Editing a nanobody against an RlpA-like double-psi beta-barrel protein

The surface this nanobody covers, on an RlpA-like double-psi beta-barrel domain-containing protein from Endocarpon pusillum, is built from strands, adjoining loops and helical turns. Every structure and effect described here comes from computation, and none has been measured.

Target sequence: MKSTLIFSLVTLLSTTSLAQKFTGGRATFYSPSVGLGSCGETHADSDLVVAGPSSMMPGACGKTVMITNTGTGNGAGNTISAEVVDTCAGCGESDLDLSIGAFDQLTNGDLAAGVATIDSYGSINERISGSTVKS

Starting binder: EVQLVESGGGLVQPGGSLRLSCAASGRTSGTKYIGWFRQAPGKGRELVASIFSDGGAKYYPDSVEGRFTISRDNAKRMVYLQMNSLRAEDTAVYYCAAFVRERDGTYSYYWGQGTQVTVSS

Backbone model:
């Protein structure tokens, strides 16, 4: 019973960190190694990074997303982790444009697929949640 | 509605060089990248070079990095693959492909017919 009183305060904290889930999206790939991304960095093609839809930018800069291949092709069921580093102007709200390296891992090397069906989960990690709780 | 025609394949000795050409015609708006793929007998298609419409970024897998070079001549609507230091394992049919975002938001690959490259002594 006493631990539940302490965890009444924990239930307030449980509303401070929001993980955003997107279903039925599409993953494509791009090369992040040319130019400056909208989050202000350049990344290697092998880095696990993504460009997110305009609706989540710039607020998603530096956030981690978990991406699951929900299709039926190569890499079905794979889950990867990637950092949001750029804006994909052509993406819908559930779509992500993956680095070549991230798409390679998601599809077991099947770049000829060009597109994979995904679910994604915006992991608002404890660093980001801690910084936004006081605001 | 993008049409691609490859040329320049042939027989070459190990260590040799070959230049493939890809002529693009038709509607090219919405193209995200043009790439060269290869397919050896009994294997899947492997991307060996791509050039992106945004910023002209180029990508090569490790298997060909430093040996293959993709380039583009927009005025002539041509994409090229320069292949140097060729090896027997580079023997394949080489395809030019365009990856296009269609007006309805769907994605399509447009493929050429392919050109045979054979590396043999």
């Amino acid at each position: 019973m006493k631990s539940t009183l302490i965890f009444s305060l924990v239930t307030l904290l449980s509303t401070t960190s929001l993980a955003q889930k997107f279903t039925g999206g599409r993953a494509t790939f791009y090369s992040p190694s040319v130019g400056l991304g909208s989050c202000g960095e350049t990344h290697a093609d092998s880095d696990l990074v993504v460009a997110g839809p305009s609706s989540m930018m710039p607020g998603a800069c530096g956030k981690t997303v978990m991406i699951t291949n929900t299709g039926t092709g190569n890499g079905a069921g794979n889950t990867i982790s990637a950092e949001v580093v750029d804006t994909c102007a052509g993406c819908g709200e559930s779509d992500l444009d993956l680095s070549i390296g991230a798409f390679d891992q998601l599809t077991n090397g099947d770049l000829a697929a060009g597109v994979a069906t995904i679910d994604s989960y915006g992991s608002i990690n404890e660093r980001i949640s801690g910084s936004t709780v006081k605001s | 509605e993008v049409q691609l025609v490859e040329s320049g394949g042939g027989l070459v000795q190990p260590g040799g060089s070959l230049r493939l050409s890809c002529a693009a015609s038709g509607r090219t708006s919405g193209t995200k990248y043009i790439g060269w793929f290869r397919q050896a007998p009994g294997k899947g298609r492997e991307l060996v070079a791509s050039i992106f419409s945004d910023g002209g970024a180029k990508y090569y897998p490790d298997s060909v990095e430093g040996r293959f070079t993709i380039s583009r001549d927009n005025a002539k609507r041509m994409v090229y693959l320069q292949m140097n230091s060729l090896r027997a394992e580079d023997t394949a049919v080489y395809y030019c492909a365009a990856f296009v975002r269609e007006r309805d938001g769907t994605y399509s690959y447009y493929w050429g017919q392919g050109t045979q490259v054979t590396v043999s002594s």

Numbering runs sequentially along each chain, without an antibody scheme. Edits are always in the binder, and each design is compared with the parent sequence, the best one so far.

1. The edit is threonine 106 to glutamate in CDR3, where the threonine only grazes target Arg26. Taken alone, this variant is predicted to bind more tightly than the parent sequence. The glutamate forms a salt bridge with that arginine, so a marginal contact probably becomes a useful charge pair. The edit is carried forward.

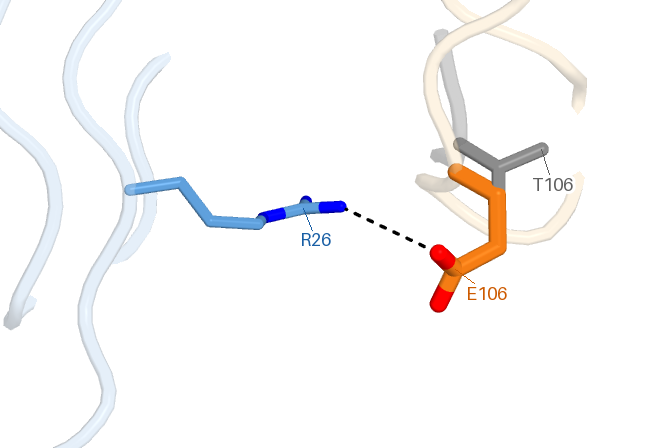
Threonine 106 to glutamate beside target Arg26, with the old side chain gray, the new one orange and target residues blue. These views use one predicted model apiece and draw its polar contacts as dashes; the text follows the consensus of the predictions, so the two can differ.

2. Lysine 32 to glutamine changes a CDR1 residue that hydrogen-bonds to the backbone of target Phe29 and pairs with target Asp97. The computed verdict is strongly detrimental. No reliable binding mode emerges, perhaps because a shorter, neutral amide cannot replace the salt bridge.

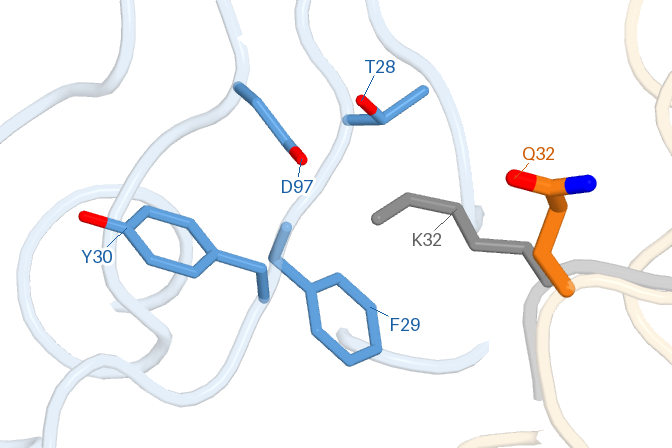
Lysine 32 to glutamine, overlaid on the earlier pose, with target Phe29 and Asp97.

3. Phenylalanine 52 to serine alters a CDR2 ring lying against target Phe29, Tyr30, Ser31 and Ile100. Put simply, the binder is predicted to stick far less tightly. Its placement becomes uncertain, and I suspect the small, polar serine leaves this largely hydrophobic patch unfilled.

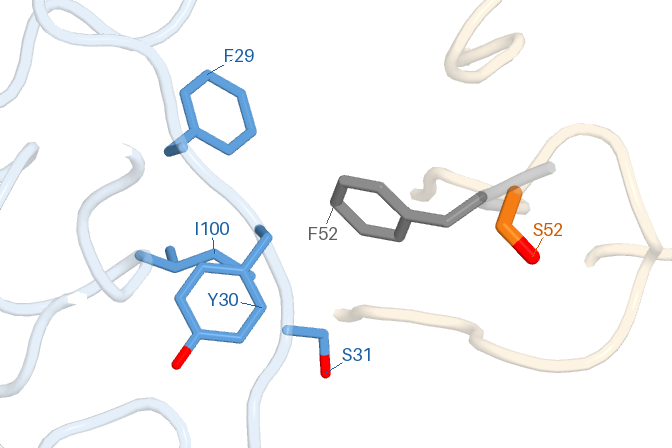
Phenylalanine 52 to serine, overlaid on the earlier pose, with target Phe29, Tyr30, Ser31 and Ile100.

4. This design combines phenylalanine 52 to leucine, tyrosine 59 to lysine and phenylalanine 99 to threonine. The first ring covers the patch just described, the second (CDR2) meets target Asp45 and Ile100, and the third (CDR3) meets target Thr28 and Gly114. After these edits, the binder is expected to bind much more loosely. There is no dependable pose; losing three rings plausibly costs packing, but their shares cannot be separated.

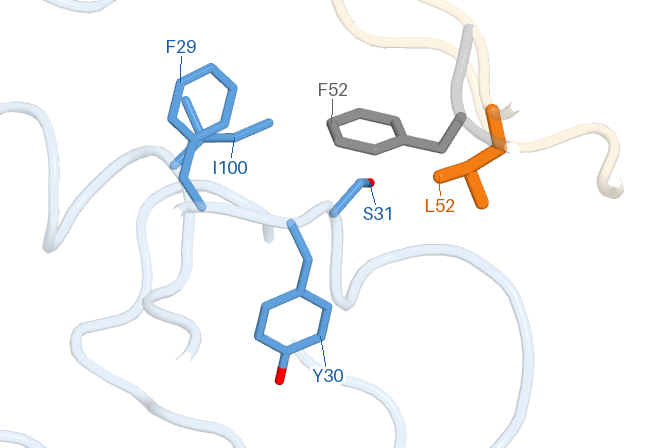
Phenylalanine 52 to leucine, overlaid on the earlier pose, with target Phe29, Tyr30 and Ile100.

5. Phenylalanine 99 to glutamine replaces only the ring resting on target Thr28 and Gly114. Predicted binding falls far short of the parent sequence. The complex is not confidently placed, and a polar amide may be a poor cover for this mostly nonpolar spot.

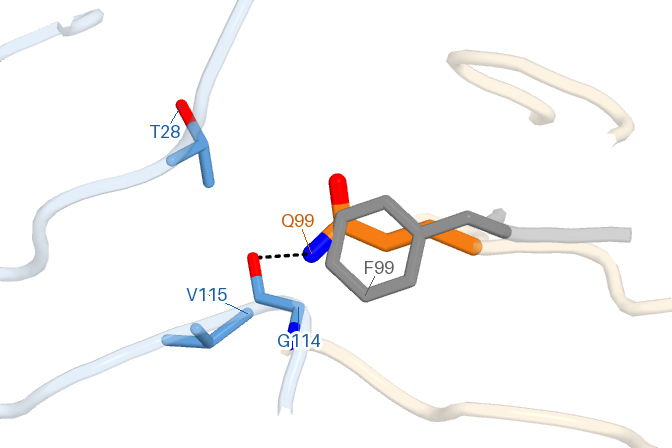
Phenylalanine 99 to glutamine, with target Thr28, Gly114 and Val115.

6. Phenylalanine 52 to alanine comes with glutamate 106 to arginine and tyrosine 109 to phenylalanine. The first two contact the target's Phe29 patch and Arg26, respectively; the CDR3 tyrosine hydrogen-bonds to the backbone of target Leu111 and lies against Ala112 and Gly114. Together, the edits are predicted to weaken binding greatly. No convincing pose remains. Lost packing, like charges facing each other and a missing hydroxyl could each contribute.

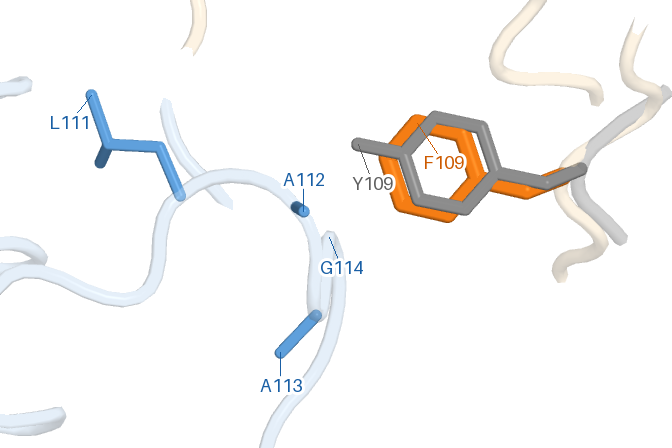
Tyrosine 109 to phenylalanine, overlaid on the earlier pose, with target Leu111, Ala112 and Gly114.

7. Aspartate 54 to arginine changes a CDR2 residue with no lasting target contact. The computed verdict is strongly beneficial. The arginine makes a salt bridge with target Asp86, probably helped by both its reach and the removal of a negative charge near an acidic loop. It joins Glu106 in the parent sequence.

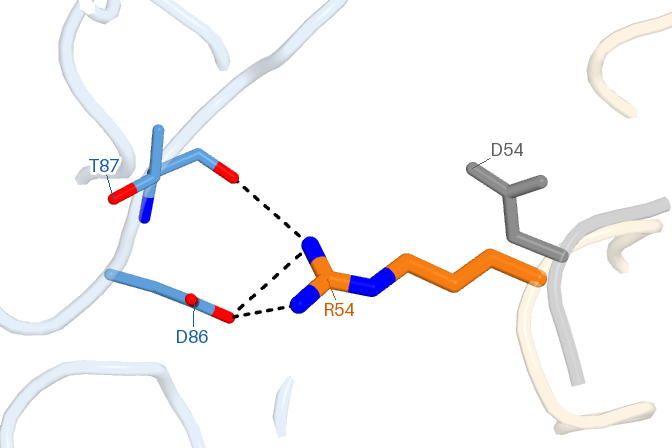
Aspartate 54 to arginine, with target Asp86 and Thr87.

8. Here the edits are phenylalanine 52 to tyrosine, tyrosine 59 to isoleucine and tyrosine 107 to phenylalanine. The first two residues share target Ile100, while the third, in CDR3, lies across target Arg26, Thr28 and Val115. In short, the modelled binder sticks far less tightly. The pose is unresolved, so I cannot tell whether the added hydroxyl, the lost ring or the removed hydroxyl matters most.

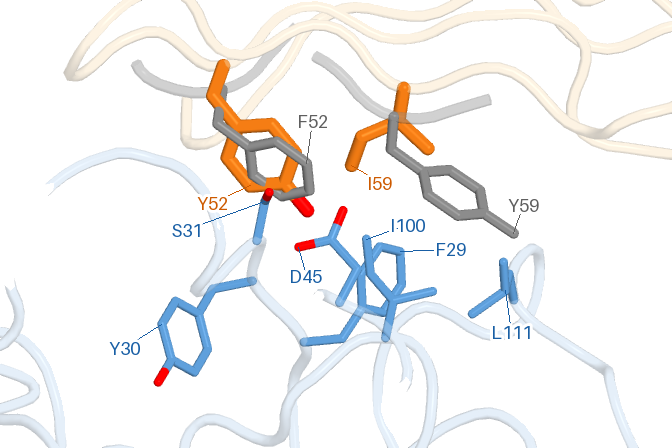
Phenylalanine 52 to tyrosine and tyrosine 59 to isoleucine, with target Phe29, Tyr30, Asp45 and Ile100.

9. Lysine 32 to asparagine, phenylalanine 52 to serine and tyrosine 107 to leucine change residues contacting target Asp97, the Phe29 patch and Val115, respectively. After these edits, much looser binding is predicted. The binder finds no assured position. Serine 52 was already damaging alone, so we learn little about the other two.

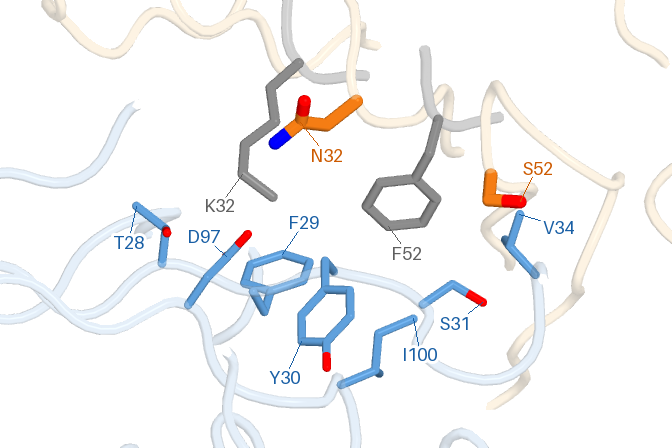
Phenylalanine 52 to serine and lysine 32 to asparagine, with target Phe29, Tyr30, Asp97 and Ile100.

10. Tyrosine 33 to aspartate replaces a CDR1 ring that leans on target Phe29. Its modelled binding underperforms the parent sequence by a wide margin. No trustworthy pose results, presumably because a short carboxylate is a poor partner for a phenyl ring.

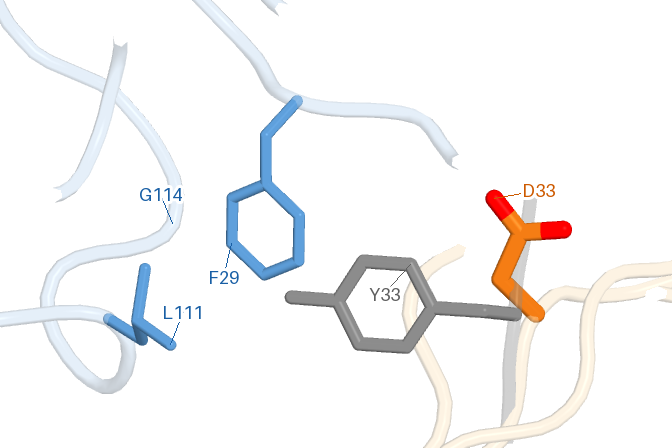
Tyrosine 33 to aspartate, overlaid on the earlier pose, with target Phe29, Leu111 and Gly114.

11. Arginine 54 to tyrosine changes the partner of target Asp86. On its own, this variant is expected to bind less tightly than the parent sequence. The tyrosine makes no persistent contact, and binder Tyr59 loses target Asp45. Positive charge, more than bulk, seems to be what counts here.

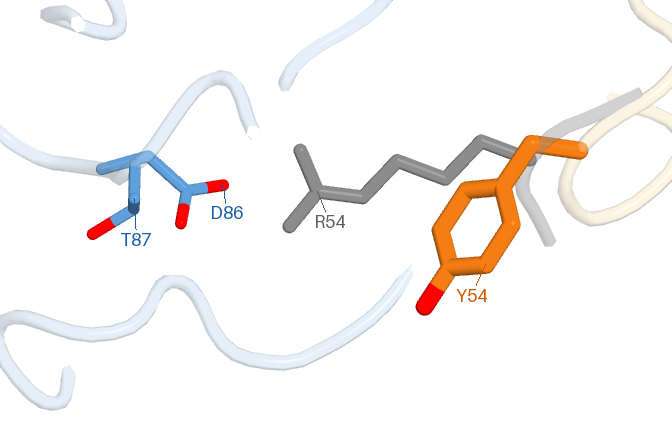
Arginine 54 to tyrosine, with target Asp86 and Thr87.

12. Lysine 32 to glutamine returns, now alongside Arg54, again replacing the link to target Phe29 and Asp97. The predicted effect is strongly detrimental. This time there is a pose to inspect: the glutamine holds no stable contact, while binder Arg54 gains target Tyr30 and binder Tyr59 loses target Asp45. The salt bridge at position 54 apparently cannot stand in for the lysine's.

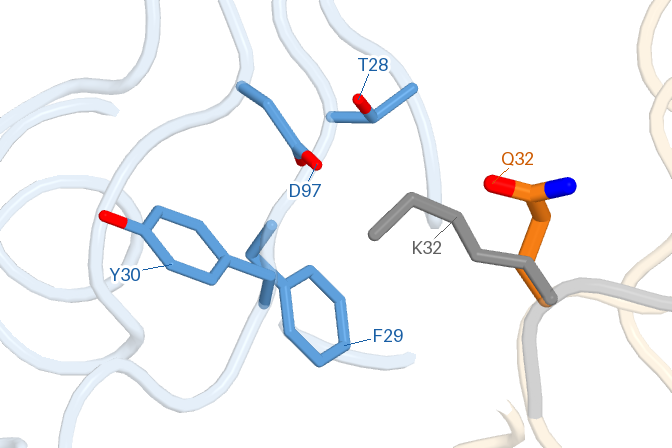
Lysine 32 to glutamine, with target Thr28, Phe29, Tyr30 and Asp97.

13. Tyrosine 109 to lysine changes the ring that engages target Leu111, Ala112 and Gly114. Put simply, the binder is predicted to stick less tightly. The lysine hydrogen-bonds to the backbone of target Ala113 but keeps none of the old contacts. A charge may suit this small-residue, nonpolar surface poorly.

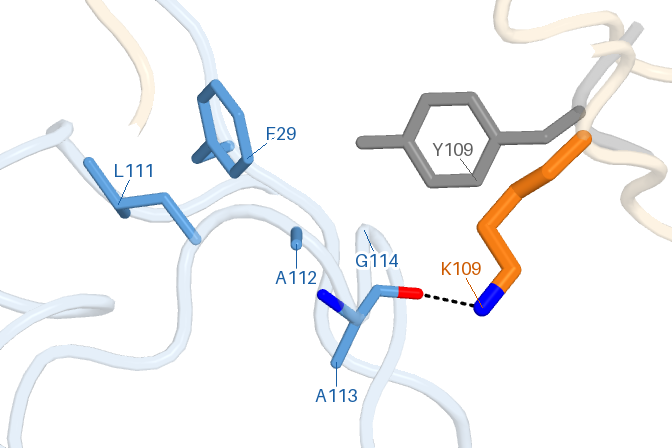
Tyrosine 109 to lysine, with target Leu111, Ala112, Ala113 and Gly114.

14. Phenylalanine 99 to leucine replaces a ring that now touches target Thr28, Gly114 and Val115. After this edit, the binder is expected to bind far more loosely. Leucine keeps Thr28 and Val115 but misses Gly114. Binder Phe52 loses target Ile100 and binder Tyr109 its hydrogen bond, although binder Lys32 gains target Thr28 and binder Arg101 pairs with target Asp95. With these neighbours, the smaller side chain seems to unsettle the wider fit.

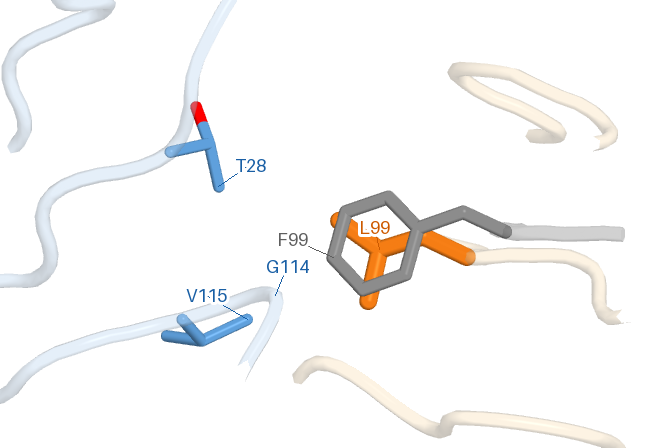
Phenylalanine 99 to leucine, with target Thr28, Gly114 and Val115.

15. Glycine 55 to arginine, at a CDR2 position just brushing target Val34, accompanies phenylalanine 99 to tryptophan and tyrosine 109 to serine, whose rings both meet target Gly114. Predicted binding underperforms the parent sequence. The arginine lies against target Val34 and Gly35, the tryptophan shifts onto target Ala112, Ala113 and Gly114, and the serine has no regular partner. Binder Lys32, Phe37 and Arg45 gain target Thr28, Leu111 and Ala112, respectively. The added contacts do not explain the decline, and no edit can be singled out.

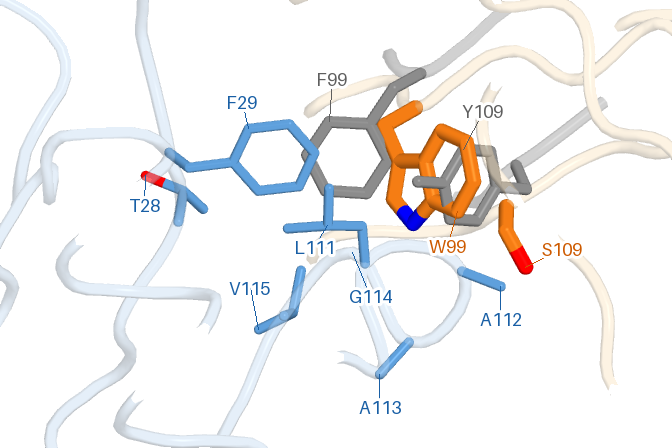
Phenylalanine 99 to tryptophan and tyrosine 109 to serine, with target Thr28 and Leu111 through Val115.

16. Tyrosine 107 to lysine replaces the ring spanning target Arg26, Thr28 and Val115. Taken alone, it is predicted to bind far less tightly than the parent sequence. The model settles on no clear pose; a positive charge beside that arginine, in place of a packing surface, is a plausible cause.

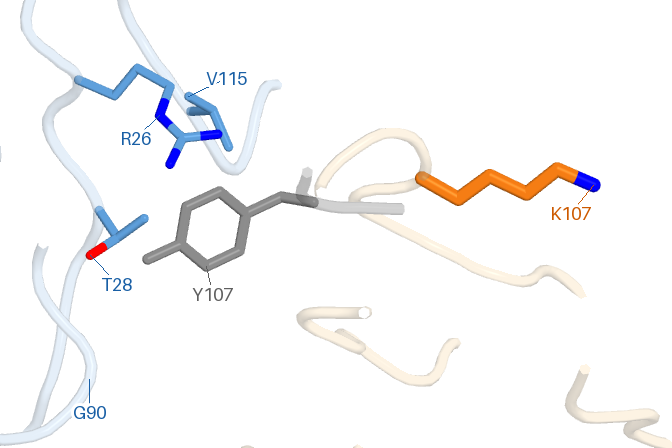
Lysine in place of tyrosine 107, overlaid on the earlier pose, with target Arg26, Thr28 and Val115.

17. Phenylalanine 99 to leucine, tyrosine 107 to proline and tyrosine 109 to leucine replace the CDR3 rings covering target Arg26, Thr28 and the stretch around Gly114. The computed verdict is beneficial, and all three edits are kept. Proline retains the tyrosine's partners, while both leucines touch the target only lightly. Binder Lys32 and Phe37 gain target Thr28 and Leu111. Binder Arg101 trades its hydrogen bond to the target's Gly90 backbone for one to Thr28, and binder Gly105 loses its bond to target Arg26. Since leucine 99 fared badly alone, the combination probably reseats the loop, perhaps stiffened by proline, though no edit can take individual credit.

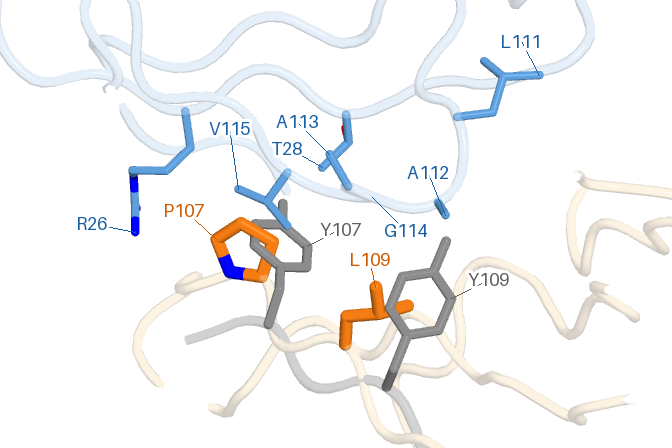
Tyrosine 107 to proline and tyrosine 109 to leucine, with target Arg26, Thr28 and Leu111 through Val115.

Design 17 is the best overall, with a confidently modelled interface and predicted binding far better than the start. It carries Arg54, Leu99, Glu106, Pro107 and Leu109.

Final binder: EVQLVESGGGLVQPGGSLRLSCAASGRTSGTKYIGWFRQAPGKGRELVASIFSRGGAKYYPDSVEGRFTISRDNAKRMVYLQMNSLRAEDTAVYYCAALVRERDGEPSLYWGQGTQVTVSS

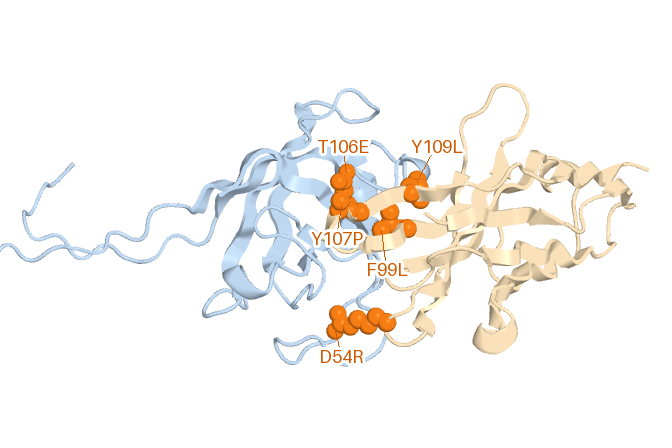
The final complex, with the target pale blue, the binder pale orange and side chains that differ from the start as orange spheres.

For this target, the predictions favor a hydrophobic centre flanked by matched charges. At the centre, binder Tyr33 and Phe52 put aromatic rings on target Phe29 and its neighbours. Binder Tyr59 adds contact with target Ile100, and framework residues Phe37, Leu47 and Trp111 cover the target's Leu111 and Ala112, although none of those four was edited alone. Around this, the favored pairs are binder Lys32 with target Asp97 and binder Arg54 with target Asp86; binder Arg101 also reaches target Asp95. Glutamate at binder position 106 helped when introduced beside target Arg26, though that salt bridge is not among the final model's main contacts.

Binder positions 99, 107 and 109 are best chosen together, as either the original aromatic set or the better-ranked leucine, proline and leucine. The predictions argue against neutralizing position 32 or 54, putting small polar or acidic residues in place of the rings at 52 and 33, placing lysine at 107 or 109, and swapping phenylalanine 99 for glutamine or leucine on its own.